# A nanobody on a ParE-like toxin, one change at a time

The target was a ParE-like toxin from Lacibacter, the toxin half of a type II ParDE toxin-antitoxin system. The binder was a nanobody, a single antibody domain that usually grips its target with three loops, CDR1 to CDR3. Both chains are numbered sequentially from their first residue.

Target sequence: MAFKLIVRSDVWTDVESAVDWYDHEVSGLGQRFFHSFEESAKKIVQNPYHYSFITKNVRRCPIKRFPYSILYITEESNIFILAVINRRRSNAYIRKRVK

Starting design: QVQLVESGGGSVQAGGSLRLSCAASGSTSSIYAMGWFRQAPGKEREGVAALSSDGIIIYYADSVKGRFTVSLDNAKNTVYLQMNSLKPEDTALYYCAAVTRSFVYFYRAGSYDYWGQGTQVTVSA

A model of the two together, with the target as the first chain:
Amino acid sequence: MAFKLIVRSDVWTDVESAVDWYDHEVSGLGQRFFHSFEESAKKIVQNPYHYSFITKNVRRCPIKRFPYSILYITEESNIFILAVINRRRSNAYIRKRVK
Amino acid sequence: QVQLVESGGGSVQAGGSLRLSCAASGSTSSIYAMGWFRQAPGKEREGVAALSSDGIIIYYADSVKGRFTVSLDNAKNTVYLQMNSLKPEDTALYYCAAVTRSFVYFYRAGSYDYWGQGTQVTVSA
Repeated sequence: MAFKLIVRSDVWTDVESAVDWYDHEVSGLGQRFFHSFEESAKKIVQNPYHYSFITKNVRRCPIKRFPYSILYITEESNIFILAVINRRRSNAYIRKRVK
Repeated sequence: QVQLVESGGGSVQAGGSLRLSCAASGSTSSIYAMGWFRQAPGKEREGVAALSSDGIIIYYADSVKGRFTVSLDNAKNTVYLQMNSLKPEDTALYYCAAVTRSFVYFYRAGSYDYWGQGTQVTVSA
């Protein structure tokens, strides 16, 4: 049984904002962030239960080489991506995003 | 070049179901993602559902989550949109779209290079 990654529209806004920010720092760096996000998301599919809970039923997967994490839940054969956030965000902010 | 042909539109009463199909032809091996967009009269075109060509990454608009399902038949190069529990607010011209770039925001119409002509879905109260 293969898991599917379902990404909410506001998560795409998170990714887009990070890509834009990194591209302003160094041309092409945003594309590297996007590829790292994709690689990390696909690793979640490979082992959905590998990553630890950050709150309640929400797990956190680090995005390799960038100070961002993917927050997600699993339901049956689906993985719902709830947020892509900078690791420095407060717990209050995290709880607000994963509602 | 990629050509897209939608089918399956029609009229249905609220609570009903429809299944849209979009057959892709041409240089289909280069397709990175396919998706469905809709445009109601007086509104901007909005993303409805999309998926990567390997079927792993899927997007749904919040307004259709739990009611619509997107799927892909790679053997037929056809993407489907199963629409259940239809509401009058779902009435729109539905477009199939495809993109060959490896860097896209699935919900944005501007990310997509190839478009079908659209198929009308009308949901009556």

Nothing here was measured in a lab: the structures are computed, and each effect was called from a structure prediction model's own score for the interface.

In the starting model, the nanobody's CDR2 lay along a target strand. I56 and I58 of the binder formed backbone-to-backbone hydrogen bonds with the target's L5 and V7, much as neighboring strands do in a sheet. Beside them, binder Y59 packed on target S9 and W12. CDR3 covered a helix of the target: F103 sat on V19 and F34, Y105 on E16, F106 and Y107 on W12, and R108 paired its positive charge with E16. At the edges, binder Y32 in CDR1 hydrogen-bonded to target E38, and binder D54 formed a salt bridge with target K42.

Every variant below was built on the best design so far and compared with it.

## I to E at position 57

This variant scored far below the starting design, which stayed the best design so far. Position 57 is in the middle of CDR2, where the binder's I57 had made only light contact with the target's L5, V7, W12 and E38. The model could not place E57 with any confidence. A likely reason is charge: a negative side chain had replaced a greasy one in a largely greasy spot, with the target's own negative E38 nearby.

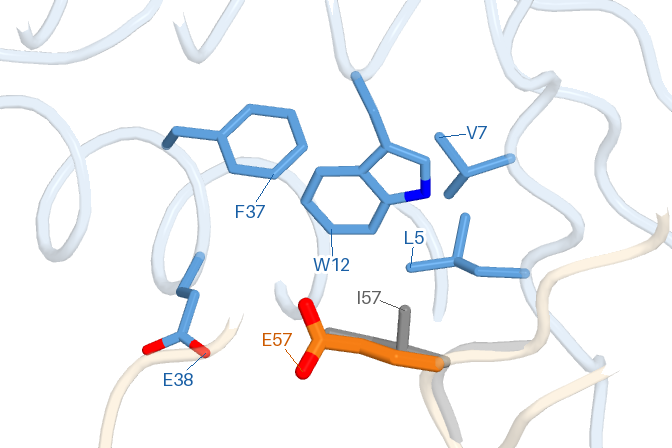
I to E at position 57, laid onto the earlier design's pose, with target residues L5, V7, W12, F37 and E38; the old side chain is gray, the new one orange and the target's residues blue. Only one of the repeated predictions is pictured each time, with dashes for its possible hydrogen bonds; the text counts only contacts that most of the models share.

## Y to N at position 105

Here the score came out level with the best design so far, and the change was not kept. Y105, in CDR3, had rested its ring on target E16. The smaller, polar N105 hydrogen-bonded to E16 instead, while neighboring Y107 of the binder lost its own hydrogen bond to that residue. One polar contact seems to have stood in for another, which may be why the score hardly moved.

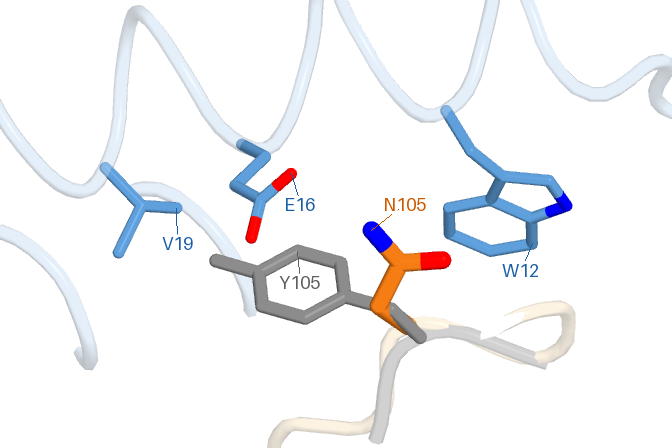
Y to N at position 105, with target residues W12, E16 and V19.

## I to D at position 58

The score dropped far below the best design so far, so I58 stayed. In the starting design, this CDR2 residue did two jobs: its side chain packed on the target's K4 and I6, and its backbone bonded to L5 and V7. With D58, the model no longer gave a confident placement here. A short, charged side chain cannot replace greasy packing, and that probably counted for more than any attraction to the positive K4.

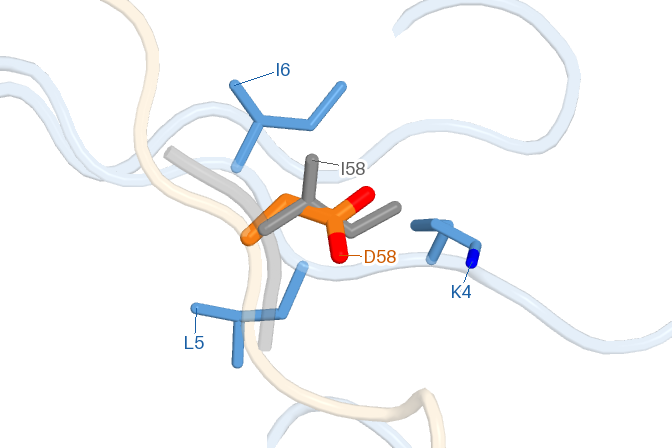
I to D at position 58, with target residues K4, L5 and I6.

## I to L at position 57

Back at position 57, leucine scored about the same as the best design so far, and isoleucine was retained. L57 touched the same target residues as before, lightly, and reached A41 as well. Nearby, the binder's G55 lost its backbone hydrogen bond to target K4. Leucine and isoleucine are equally greasy and equal in size, which fits the flat result.

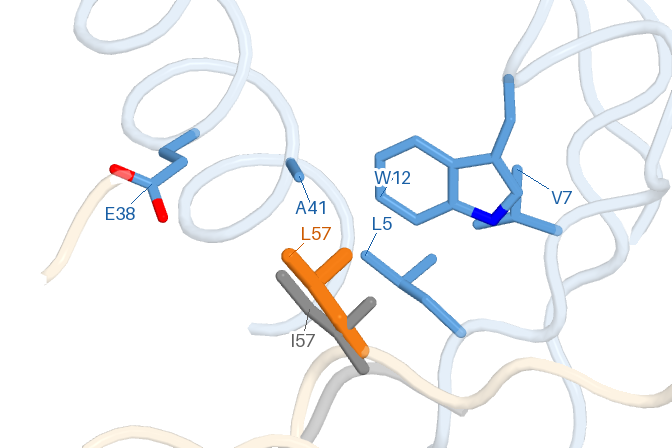
I to L at position 57, with target residues L5, V7, W12, E38 and A41.

## I to Y at position 57

Tyrosine at the same position scored far below the best design so far and was dropped. Y57 carries no charge, yet the model was no surer where to put it than it had been with E57. Size is the likelier problem this time: tyrosine is much bulkier than isoleucine, and the space between the target's strand and helix may not have had room for it.

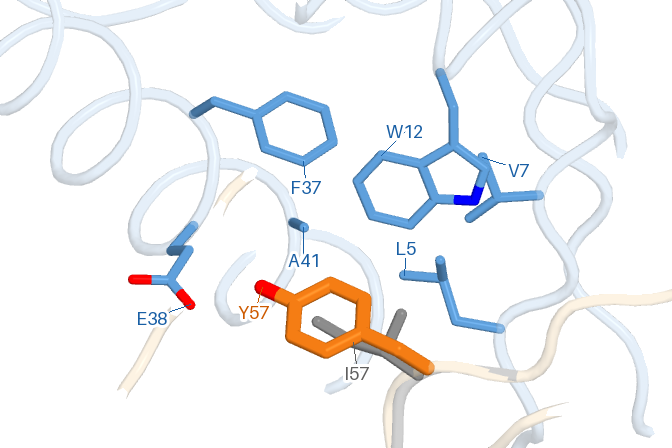
I to Y at position 57, with target residues L5, V7, W12, F37, E38 and A41.

## S to E at position 102

This one was a draw with the best design so far, and S102 stayed. The small serine, at the start of the CDR3 contact region, had brushed the target's F34, H35 and E38; E102 only grazed Q31. The surroundings rearranged. Binder F103 moved its packing from F34 to H35, Y105 moved from E16 to V19, and I57 now packed on E38, while G55 lost its bond to K4. Gains and losses were mixed, and the contacts do not say more than that.

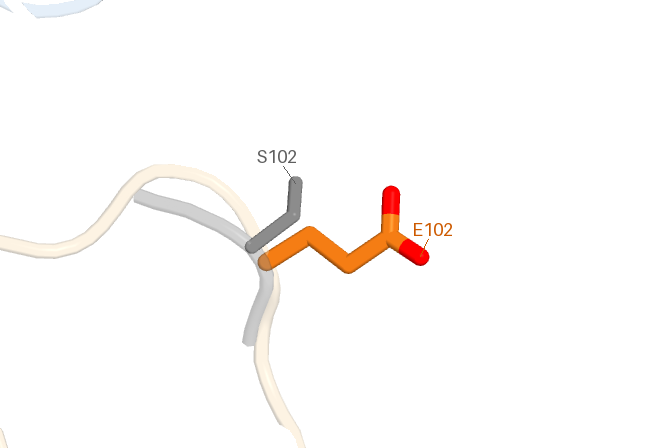
S to E at position 102, with the old binder laid onto the new pose; no target residue is close enough to be drawn.

## Y to K at position 105

Lysine at position 105 scored below the best design so far, and Y105 was kept. On paper, a positive side chain near the target's negative E16 looks attractive. The model, however, found no settled position for K105, and the packing of the tyrosine ring on E16 was gone. Charge pairing alone would have predicted the opposite, so the contacts leave this result partly unexplained.

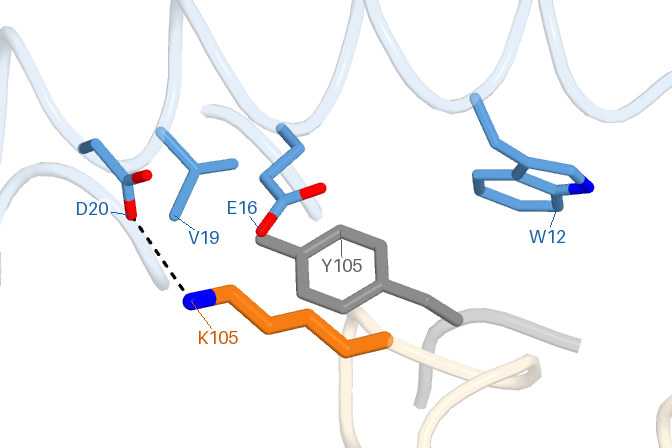
Y to K at position 105, with target residues W12, E16, V19 and D20.

## Y to I at position 59

This variant scored far above the best design so far and took its place, so I59 was carried forward. Y59, near the end of CDR2, had packed on target S9 and W12. I59 kept both contacts and added V7. The neighborhood tightened too: binder Y60 formed backbone-to-backbone hydrogen bonds with V7 and S9, extending the strand pairing, and binder D62 formed a salt bridge with target R8. G55's bond to K4 and F103's packing on F34 were lost. A compact, greasy side chain probably suited V7 and W12 better than a large ring with a polar end.

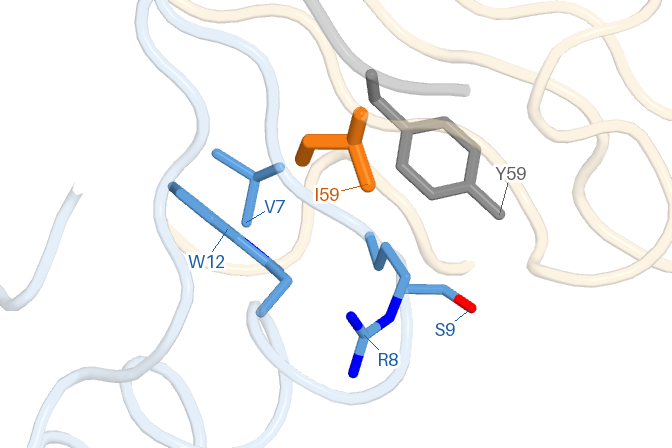
Y to I at position 59, with target residues V7, R8, S9 and W12.

## I to L at position 59

Leucine in the same place scored below the best design so far, which kept I59. L59 still packed on the target's V7 and W12 but no longer on S9. In CDR3, V104 of the binder picked up packing on E16, without rescuing the score. Since the two side chains match in greasiness and size, the difference probably lies in their shape: isoleucine branches closer to the backbone.

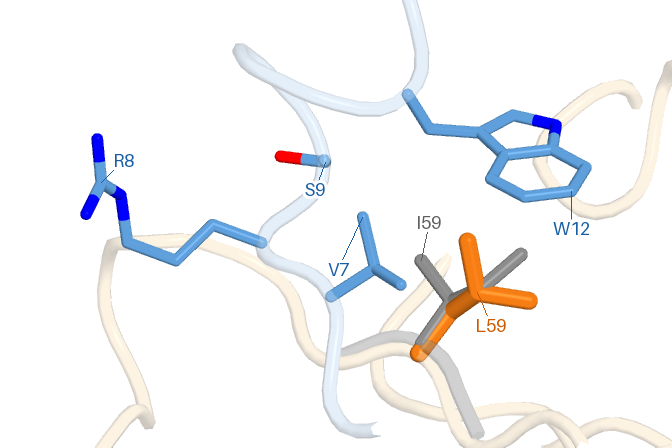
I to L at position 59, with target residues V7, R8, S9 and W12.

## I to W at position 59

Tryptophan also fell below the best design so far and was set aside. W59 packed on target R8 and W12 and hydrogen-bonded to S9. Elsewhere, D54 regained its salt bridge with K42, G55 its bond to K4, and I57 packed on L5. Against that, Y60 lost its backbone pairing with V7 and S9, and D62 lost its salt bridge with R8. The bulk of tryptophan may have cost the binder that neighboring strand pairing.

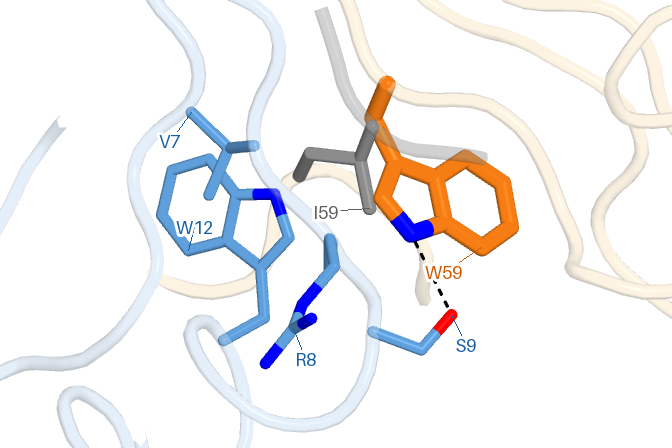
I to W at position 59, with target residues V7, R8, S9 and W12.

## I to K at position 57

Lysine at position 57 scored far below the best design so far, so isoleucine remained. In the current model, I57 packed on target W12. K57 had no reliable placement, even with the negative E38 in the area. Together with E57, this suggests that a charge of either sign is poorly tolerated here.

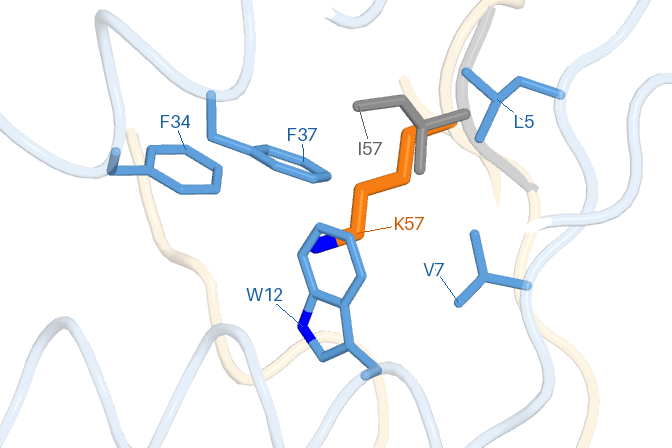
I to K at position 57, laid onto the earlier design's pose, with target residues L5, V7, W12, F34 and F37.

## V to R at position 104

Arginine here scored below the best design so far, and V104 was retained. V104 of CDR3 had packed on the target's W12, V19 and F34, while its backbone hydrogen-bonded to W12. R104 kept V19 and F34 and gained a salt bridge with target D23, but lost both contacts with W12. Binder R108 also formed a salt bridge with D20. The new charge pairs apparently did not make up for what was lost at W12.

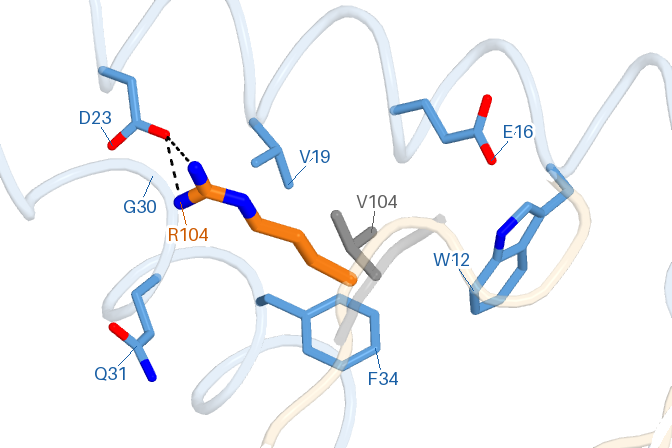
V to R at position 104, with target residues W12, E16, V19, D23, G30, Q31 and F34.

## Y to W at position 32

The score was unchanged, near enough, from the best design so far, and Y32 stayed. This CDR1 tyrosine had hydrogen-bonded to target E38. W32 gave up that bond and packed its ring on F34 instead. A polar contact had been exchanged for a greasy one, a plausible even trade.

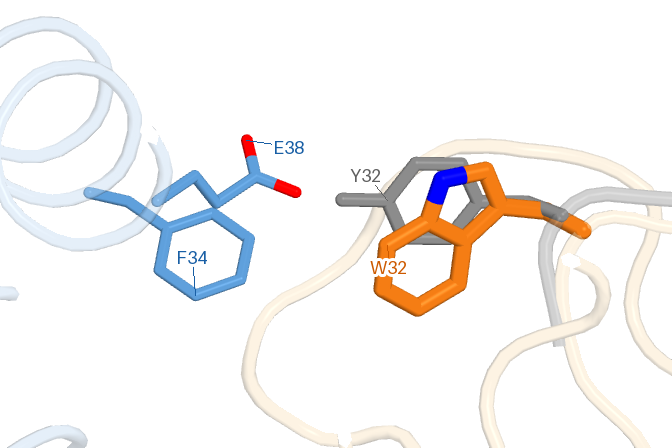
Y to W at position 32, with target residues F34 and E38.

## I to E at position 56

Glutamate at position 56 scored below the best design so far, and I56 was kept. The backbone pairing with target L5 survived, but the side chain's packing on L5 did not. Next door, I58 of the binder shifted its packing from K4 to I6. The target's K42 lies close by, yet E56 made no salt bridge with it. Losing greasy contact is the simplest explanation.

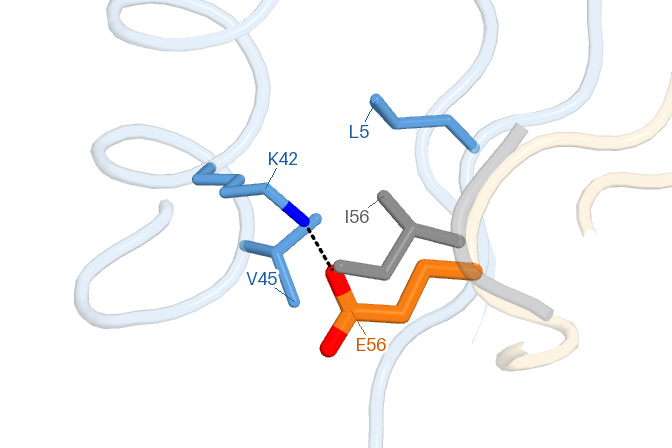
I to E at position 56, with target residues L5, K42 and V45.

## F to N at position 103

This variant scored above the best design so far and replaced it, so N103 joined I59. The contacts at the position itself barely changed: F103 had only brushed target F34, and so did N103. The visible difference was next door, where V104 of the binder now also packed on V15 and E16. Whether that accounts for the gain is unclear. It is at least plausible that a large greasy ring with so little to rest on was no great loss.

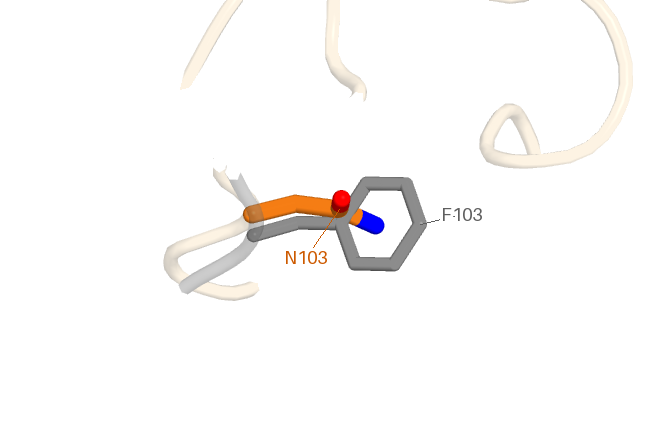
F to N at position 103; no target residue is close enough to be drawn.

## I to V at position 58

Valine at position 58 scored about level with the best design so far and was not adopted. V58 kept the backbone bonds to the target's L5 and V7 but lost the side chain's packing on K4. Valine is slightly smaller than isoleucine and just as greasy in character, so a small effect makes sense.

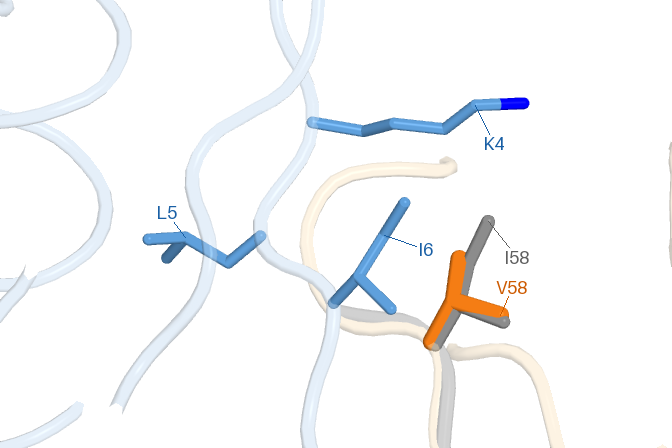
I to V at position 58, with target residues K4, L5 and I6.

## V to Q at position 104

Glutamine left the score far below the best design so far, and V104 held its place. V104 had packed on target W12, V15, E16, V19 and F34, with its backbone bonded to W12. Q104 held on to none of this, and the whole binder shifted. Y60 lost its backbone pairing with V7 and S9, and I59 its packing on S9. A polar side chain was probably a poor match for this mostly greasy patch.

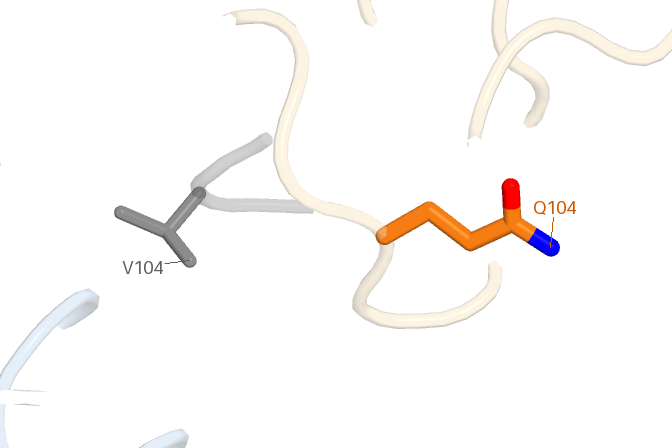
V to Q at position 104, with the old binder laid onto the new pose; no target residue is close enough to be drawn.

## I to W at position 56

Tryptophan here also scored far below the best design so far, leaving I56 in place. The backbone bond to L5 held, but W56 packed on the target's E38, A41 and K42 instead of on L5. I57 gained packing on L5 and V7, while I58 lost K4 and V104 lost W12 and V15. The large ring probably did not fit where isoleucine had, and disturbed its neighbors.

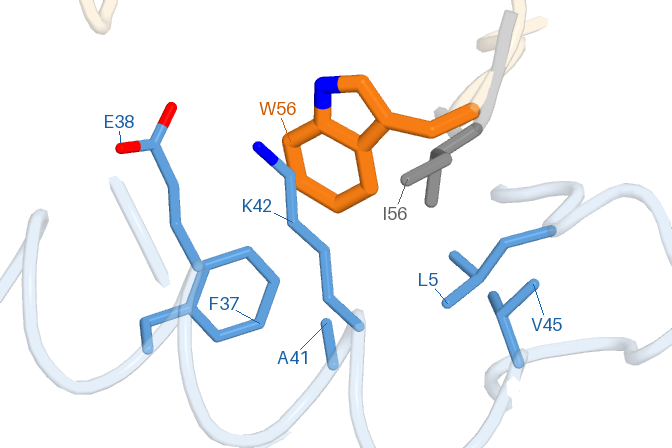
I to W at position 56, with target residues L5, F37, E38, A41, K42 and V45.

## V to P at position 104

Proline scored above the best design so far and became the new best, with I59 and N103 already in place. P104 kept the backbone hydrogen bond to target W12 and the packing on V19 and F34, though it gave up side-chain contact with W12, V15 and E16. Binder Y105 gained packing on V19, and binder K65 no longer sat close to the like-charged R8. Proline's rigidity may help hold the loop in shape, but the contacts alone do not prove it.

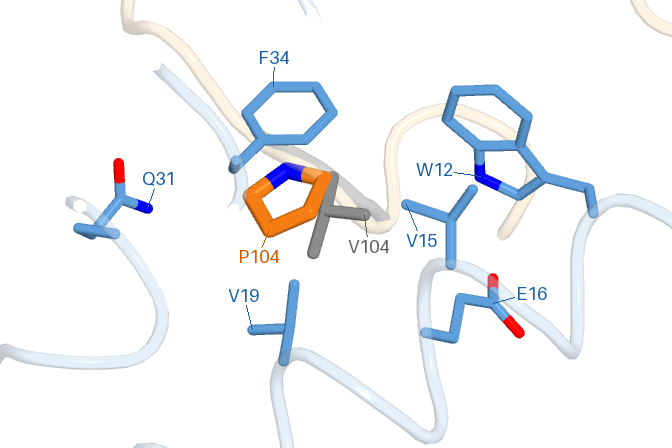
V to P at position 104, with target residues W12, V15, E16, V19, Q31 and F34.

## The final design

The overall best was therefore the starting nanobody with Y to I at position 59, F to N at position 103 and V to P at position 104. Its score was far above the start, and its predicted interface was confident.

Final design: QVQLVESGGGSVQAGGSLRLSCAASGSTSSIYAMGWFRQAPGKEREGVAALSSDGIIIIYADSVKGRFTVSLDNAKNTVYLQMNSLKPEDTALYYCAAVTRSNPYFYRAGSYDYWGQGTQVTVSA

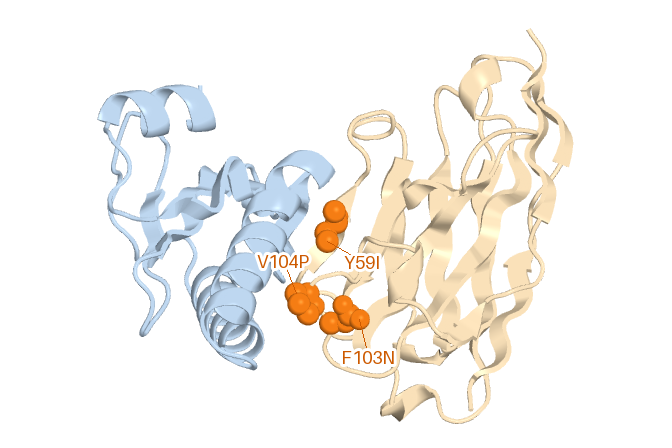
The whole final complex, with the target pale blue, the binder pale orange, and the side chains that differ from the start shown as orange spheres.

## What this target wants from a binder

The predictions favor a binder whose CDR2 lies along the target's strand from K4 to S9 and keeps its backbone pairing there. Along that stretch, they favor medium-sized, greasy side chains. At position 56, isoleucine outscored both glutamate and tryptophan. At 57, isoleucine and leucine were equivalent, while either charge, or tyrosine, was costly. At 58, isoleucine and valine were equivalent and aspartate was costly. Position 59 was more particular: isoleucine outscored tyrosine, leucine and tryptophan.

In CDR3, position 104 is best kept greasy and compact, with its backbone bonded to W12. Proline did better than valine, while arginine and glutamine did worse. At 103, asparagine outscored phenylalanine, for reasons the contacts leave open. Position 105 accepted tyrosine or asparagine but not lysine, so a negative patch on the target is no guarantee that a positive side chain will help. Positions 32 and 102 were tolerant of the single change tried at each.

In the final model, binder D62 pairs with target R8 and binder R108 with target E16. Neither was varied, so their importance is only suggested, but keeping them seems prudent. What to avoid, on these predictions, is charge or excess bulk in the middle of CDR2, and any change at 104 that gives up the contact with W12.